Scientist: What is the target, and where does the binder sit?

Colleague: It is an MPN domain-containing protein, possibly just one domain of it. A 79-residue minibinder with two helices lies against a mostly helical site. Every structure here is predicted, and every verdict on binding comes from assessing those modelled interfaces, not from measurement.

Scientist: The target sequence is: MSRQEANAYTIKDMSEEERPRERLAKLGPQSLTTAELLAILLRVGMAGETAVQVGQRLLQTFGGISGIHRASFAELSGQKGVKLAKAAQIKAAIELGRRLVLEAPDERPGVHTPADAAEMVQYEMSALEQEELRVMLLDTRNRVQHIETVYRGSVNSSQVRIAEIFKAAIRRNASNVIVIHNHPSGDPTPSPDDVAITRAILQAGELLDIKLLDHIIVGSGKFVSLKERGLGFS

The starting binder is: MKSSEISKEIKKYLKKIKKKFKKIMKKMRKEKKRFLKALKKNPNNEALKELYKEFLKIRQIVAGVALAFIEVMMIVFSQ

Structure prediction before any mutation:
Amino acid sequence: MSRQEANAYTIKDMSEEERPRERLAKLGPQSLTTAELLAILLRVGMAGETAVQVGQRLLQTFGGISGIHRASFAELSGQKGVKLAKAAQIKAAIELGRRLVLEAPDERPGVHTPADAAEMVQYEMSALEQEELRVMLLDTRNRVQHIETVYRGSVNSSQVRIAEIFKAAIRRNASNVIVIHNHPSGDPTPSPDDVAITRAILQAGELLDIKLLDHIIVGSGKFVSLKERGLGFS
Amino acid sequence: MKSSEISKEIKKYLKKIKKKFKKIMKKMRKEKKRFLKALKKNPNNEALKELYKEFLKIRQIVAGVALAFIEVMMIVFSQ
Repeated sequence: MSRQEANAYTIKDMSEEERPRERLAKLGPQSLTTAELLAILLRVGMAGETAVQVGQRLLQTFGGISGIHRASFAELSGQKGVKLAKAAQIKAAIELGRRLVLEAPDERPGVHTPADAAEMVQYEMSALEQEELRVMLLDTRNRVQHIETVYRGSVNSSQVRIAEIFKAAIRRNASNVIVIHNHPSGDPTPSPDDVAITRAILQAGELLDIKLLDHIIVGSGKFVSLKERGLGFS
Repeated sequence: MKSSEISKEIKKYLKKIKKKFKKIMKKMRKEKKRFLKALKKNPNNEALKELYKEFLKIRQIVAGVALAFIEVMMIVFSQ
């Protein structure tokens, strides 16, 4: 068929289990990427791009959800495959999210599970071509204050300095930290170096009174929590 | 004195300093809790807010020195 020849995939041609709406219903919205959430708002794609691909392009063009929020309506509706109705849906959804935060600012969700932390970075970090180590800075209620990139490129126990891990946390008076890094291979399986680094950070944090809550490794569409695995946290 | 004996004595001294840092940081954690409790009771007390800011500046300095000490520990004990 000609529309199948022009586009290898549409969301309608995907299996039901792979569709963002169906996965949201089965597994909840937290299981979806930001591009997939945008795809639900967009409903359908366009010639040459699925709704997910349009969502990915918007995230790249504007620099994430925060950039889409800052973009004017004209800038957003000017994007290919995004006209008045789609732009309005995206802007309305972002404004509802903003109002949700403002209604109960003291009840803003903290980081309570490894999945909470992974969700905040997984879209960006799973796409990185090189290893990065980031430190998520948390307050006493485990709300995220800041995410600091500390290392780029090969990350191993001989190259990671504990001082660099905690520098931003001390400067910002963080109460807790979560360490996150990606494996460009897509396999989040912890290495012996990952475990050794975790032990060193945990010991330093105990002295500094800045608790290491977890070390999370991000792969392709999945992550591993070293704390849940009992690796480095004994 | 032989170099191995000097290394052992330096390691003993560093362990004593580590213990002192642990005590200082524990005291600062207790004081932070006291400040946070007082601020919860008196959220509009500007003098108390300023004292807490000064405490946090002091804590940052102490933690920075403790961090530098941790780096020295790692260098010495990696040998």

The first design has Q60A and I70M, both in helix 2. Binder Q60 hydrogen-bonds to the backbone of target I170 and R171 and rests against I170 and N173, while binder I70 sits on target A204, L207 and L208. Is this variant an improvement over the start?

Colleague: No, it's predicted to be a large step backward. A60 hardly reaches target I170, and M70 trades target L208 for Q203. Binder R59 also loses its salt bridge to target D209. The missing hydrogen bonds probably matter, though either substitution could be responsible.

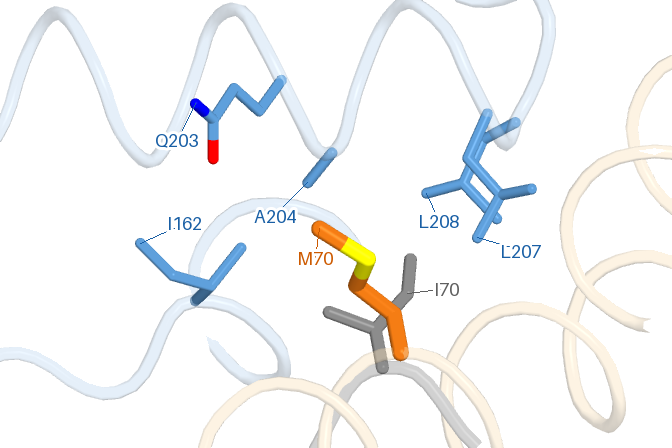
I70M beside target A204, L207 and L208, with the old side chain gray, the new one orange and target residues blue. In every panel, a dashed line is a polar contact in that particular model; the text counts only contacts that most of the models share.

Scientist: Binder A66 only grazes target L208, next to the patch under I70. What happens to binding if we go with A66Q and I70V?

Colleague: Predicted binding gets much weaker, and the binder can't be placed reliably. A polar glutamine beside leucines and a shorter side chain at 70 may both suit this greasy patch poorly.

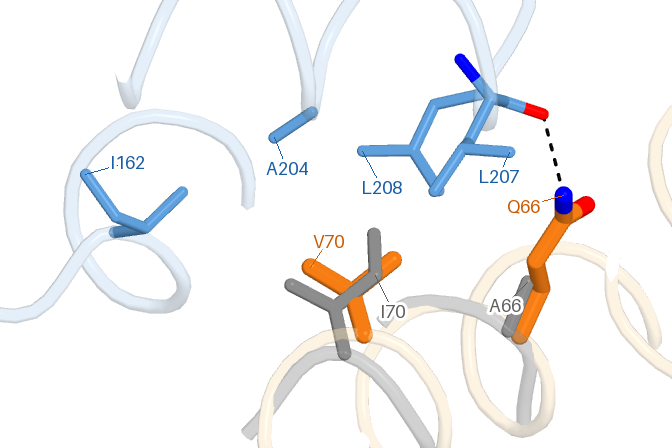
I70V and A66Q with target I162, A204, L207 and L208.

Scientist: In helix 1, M25 touches target L208 and R29 forms a salt bridge with target D209. In helix 2, M74 touches target I162. Do M25L, R29V and M74L strengthen the binder's hold?

Colleague: No, modelled binding gets far weaker, with no dependable arrangement to inspect. Valine can't keep the charge pair, and leucine may fit less readily than flexible methionine, but the effects can't be separated.

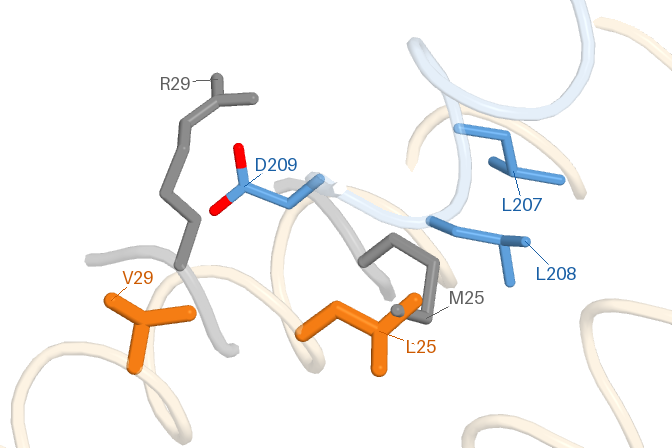
M25L and R29V with target L207, L208 and D209.

Scientist: Back to A66 and its faint contact with target L208. Does A66V do anything to binding at all?

Colleague: Yes, it's predicted to strengthen it. V66 nestles against target L207 and L208, and binder K18 and F69 now meet L207 too. A somewhat larger hydrophobic group likely fills space that alanine leaves empty. This becomes the parent sequence, on which we build.

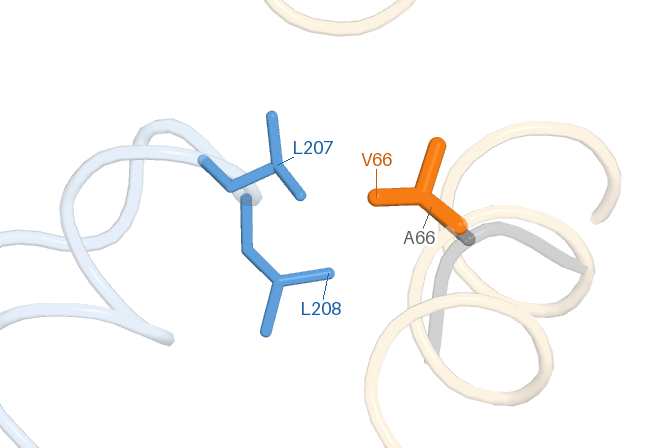
A66V with target L207 and L208.

Scientist: Binder K18 and F69 lean on target L207, while E71 pairs with target R161 and touches A163. Rank K18M, F69W and E71F together against the parent sequence: which binds more strongly?

Colleague: The parent sequence does, in the prediction. F71 finds target Q159 and V160, but the salt bridge is gone, M18 only brushes L207, and W69 makes no lasting contact. Those losses may outweigh the new packing.

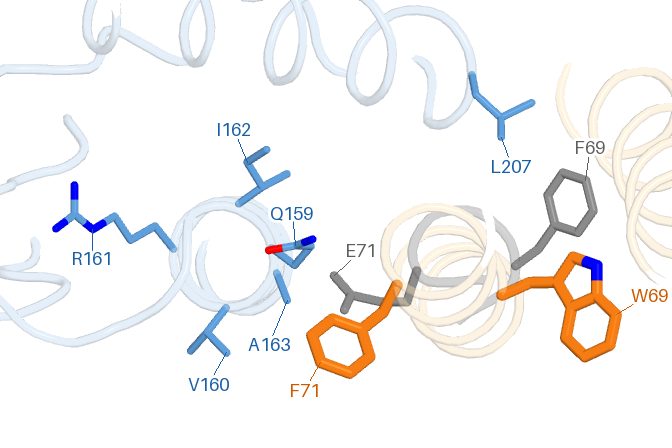
E71F and F69W with target Q159, V160, R161 and L207.

Scientist: Binder L56, in helix 2, rests on target N173, and F69 on target L207. Is the variant with L56E and F69Y an improvement?

Colleague: No, it's a big computed step backward. Y69 keeps L207, but E56 leaves N173, and binder Q60 loses its packing and its bond to target R171. Helix 1 gains contacts around target D209, which apparently don't make up for disturbing Q60.

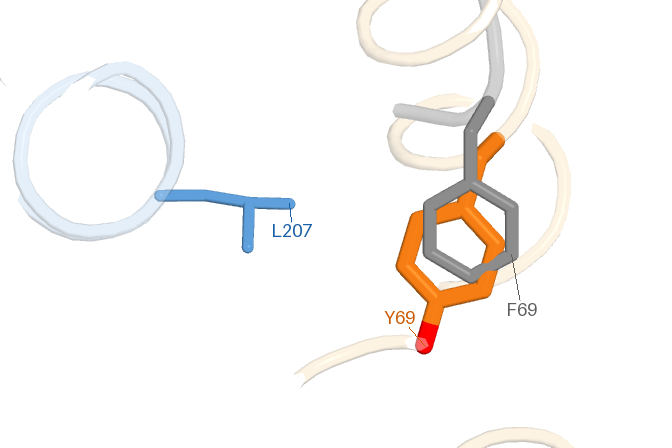
F69Y with target L207.

Scientist: What happens if we go with L56Q alone, at that same contact with target N173?

Colleague: Nothing really; predicted binding is roughly unchanged. Q56 still lies against N173, suggesting that this position needn't be hydrophobic. The parent sequence keeps leucine.

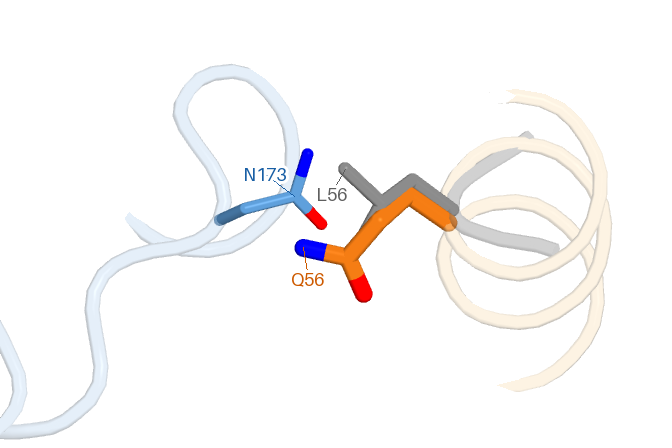
L56Q with target N173.

Scientist: Binder Q60 currently touches target I170 and N173 and bonds to the R171 backbone. Does Q60H strengthen the hold?

Colleague: No, binding is expected to get much weaker. H60 leans on R171 but gives up the hydrogen bond and the other two contacts. The rigid ring probably can't put a donor where glutamine's flexible amide does.

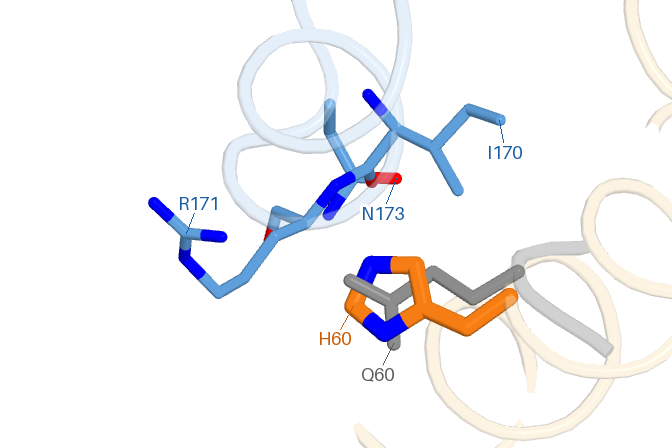
Q60H with target I170, R171 and N173.

Scientist: Take that glutamine again, along with F69 on target L207. Do Q60R and F69L do anything to binding?

Colleague: Yes, they weaken it in the model. R60 lies along target I170 and R171 without the backbone bond, and L69 has no stable contact with the target. Either loss could contribute.

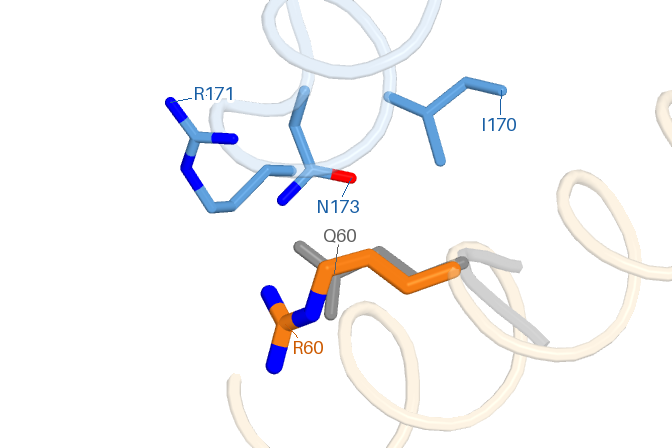
Q60R with target I170, R171 and N173.

Scientist: Binder K22, in helix 1, just skims target L207, and Q60 has its usual contacts. How does K22R with Q60R rank against the parent sequence?

Colleague: They look equivalent in the prediction, so the parent sequence stays. R22 still skims L207, and R60 again meets target I170 and R171. Arginine can therefore be tolerated at 60, perhaps because its long chain retains I170. The previous drop may reflect F69L, or K22R may compensate here.

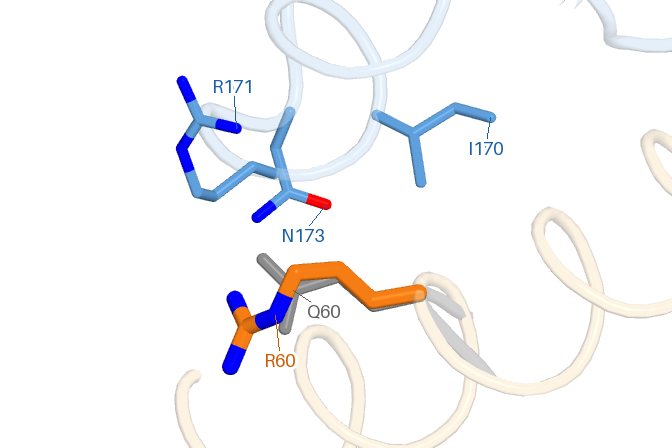
Q60R, from the design paired with K22R, with target I170, R171 and N173.

Scientist: Binder R59, in helix 2, now makes only light contact with target N173, L208, D209 and I210. Is R59Q an improvement?

Colleague: No, it's a large predicted setback. Q59 retains just a faint touch on N173. Such light contacts don't explain the size of the drop, though losing a positive charge near D209 might.

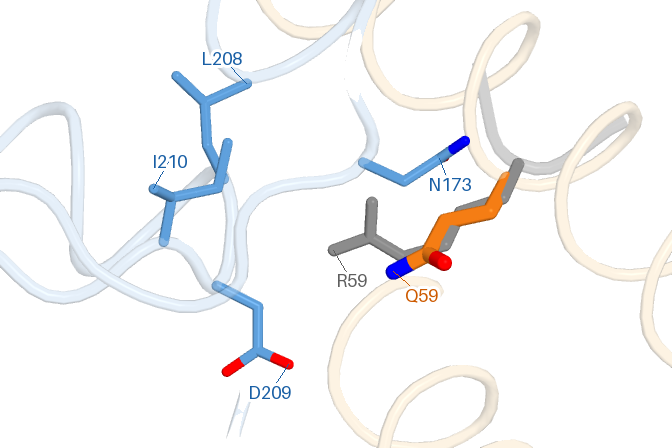
R59Q with target N173, L208, D209 and I210.

Scientist: Returning to L56 on target N173, what happens with L56N?

Colleague: Computed binding gets weaker. N56 scarcely reaches N173, and binder Q60 slips off that residue, although R59 gains a hydrogen bond to it. Since glutamine is tolerated at 56, asparagine's amide may simply sit too close to the binder's own backbone.

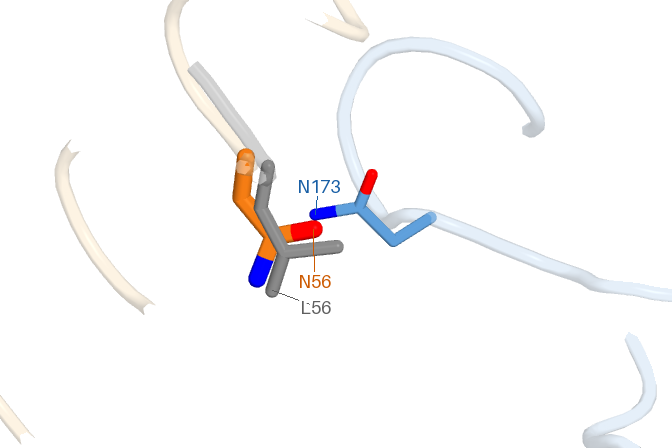
L56N with target N173.

Scientist: Binder F21, in helix 1, grazes target L207, Q60 bonds to target R171, and I70 covers target A204, L207 and L208. Do F21L, Q60G and I70Y strengthen the hold?

Colleague: No, predicted binding gets far weaker. L21 still grazes L207, and G60 keeps only a trace of target I170. Y70 reaches target I162 and the A200 backbone but leaves L208, while binder F69 and M74 lose their packing. Glycine may loosen the helix as well as removing contacts, and tyrosine may crowd its neighbors.

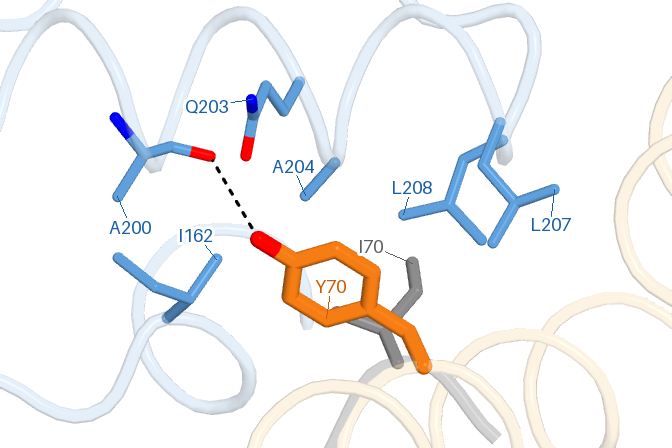
I70Y with target I162, A200, A204, L207 and L208.

Scientist: Binder K40, in helix 1, has no persistent target contact, while E71 has its salt bridge to target R161 and touches A163. Do K40D and E71I do anything at all?

Colleague: Yes, they strengthen modelled binding, and both enter the parent sequence. I71 settles against target Q159, I162 and A163. Binder L67 adds target K167, and M74 adds target S158 and Q159. D40 stays off the interface, so broader packing around 71 is the likelier cause, though it isn't isolated. Isoleucine reaches I162 and A163, which the earlier phenylalanine doesn't cover.

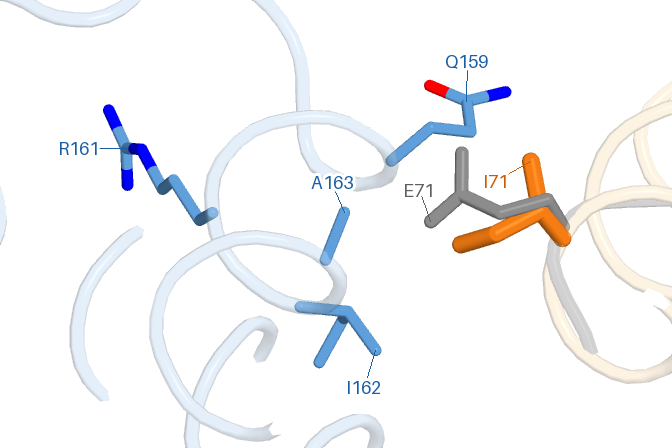
E71I with target Q159, R161, I162 and A163.

Scientist: Binder K22 now rests on target L207, N42 sits in a loop without regular target contact, and A63, in helix 2, touches target I170. Rank K22R, N42E and A63Q together against the parent sequence.

Colleague: The variant appears stronger in the prediction, and all three carry forward. Q63 keeps I170 and adds a hydrogen bond to the backbone of target L208. R22 only brushes L207, E42 stays clear, and packing by binder K18, M25 and L56 fades. The new bond plausibly helps by linking two parts of the site, but no single substitution can take the credit.

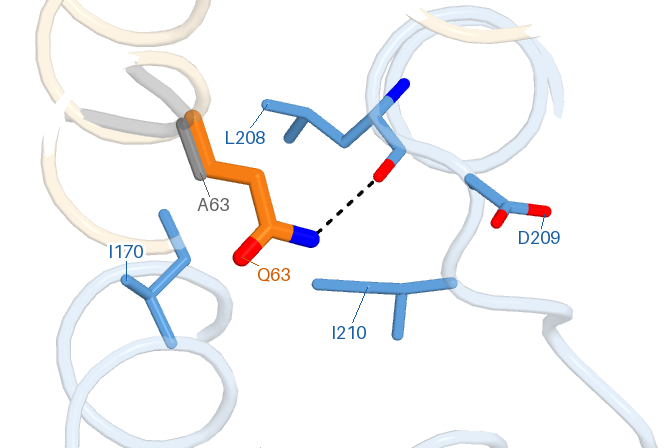
A63Q with target I170, L208, D209 and I210.

Scientist: Now binder L56 hardly meets target N173, R59 holds target D209 by a salt bridge and a backbone bond, and Q63 spans target I170 and L208. Is the variant with L56A, R59K and Q63Y an improvement?

Colleague: No, it's predicted to be far worse, and its placement is too uncertain to show contacts. Lysine may not reproduce arginine's bonding, and tyrosine may be too bulky at 63.

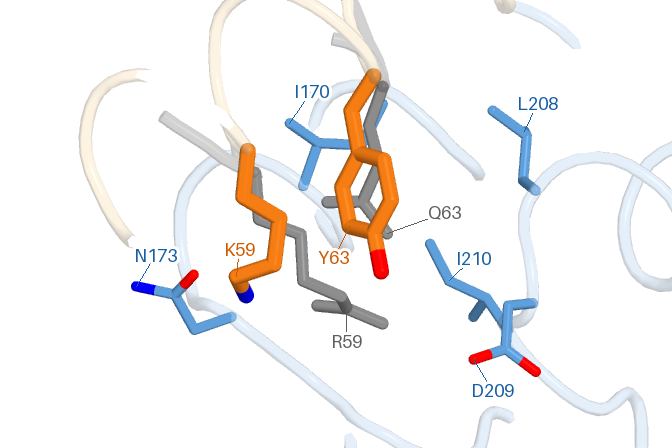
Q63Y and R59K with target I170, N173, L208 and D209.

Scientist: Which design comes out best overall?

Colleague: The one carrying K22R, K40D, N42E, A63Q, A66V and E71I. It is predicted to bind far better than the start, with a confidently modelled interface.

Its sequence is: MKSSEISKEIKKYLKKIKKKFRKIMKKMRKEKKRFLKALDKEPNNEALKELYKEFLKIRQIVQGVVLAFIIVMMIVFSQ

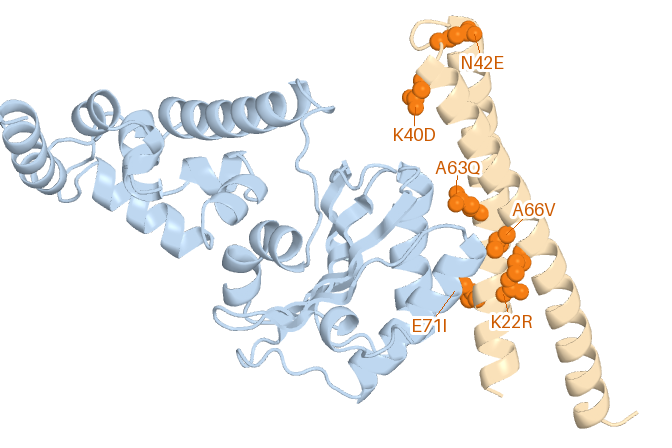
The whole final complex, with the target pale blue, the binder pale orange and side chains that differ from the start as orange spheres.

Scientist: So what does this target want from a binder?

Colleague: The predictions favor an aliphatic face on helix 2. Binder V66 and I70 cover target L207 and L208, L67 lies among target A163, F166 and I170, and I71 and M74 meet target Q159 and I162. Beside that face, they favor long polar side chains: glutamines at 60 and 63 bonding to the target backbone, and arginine at 59 pairing with target D209. Helix 1 adds R29 against target D209 and K32 bonded to target S175.

They tolerate glutamine at 56 and, alongside K22R, arginine at 60. They argue against asparagine at 56, glutamine at 59 and histidine at 60. With less certainty, because those substitutions come in groups, they also discourage tiny residues at 60, a polar residue at 66, replacing F69 or I70, and aromatic rings at 63 or 71.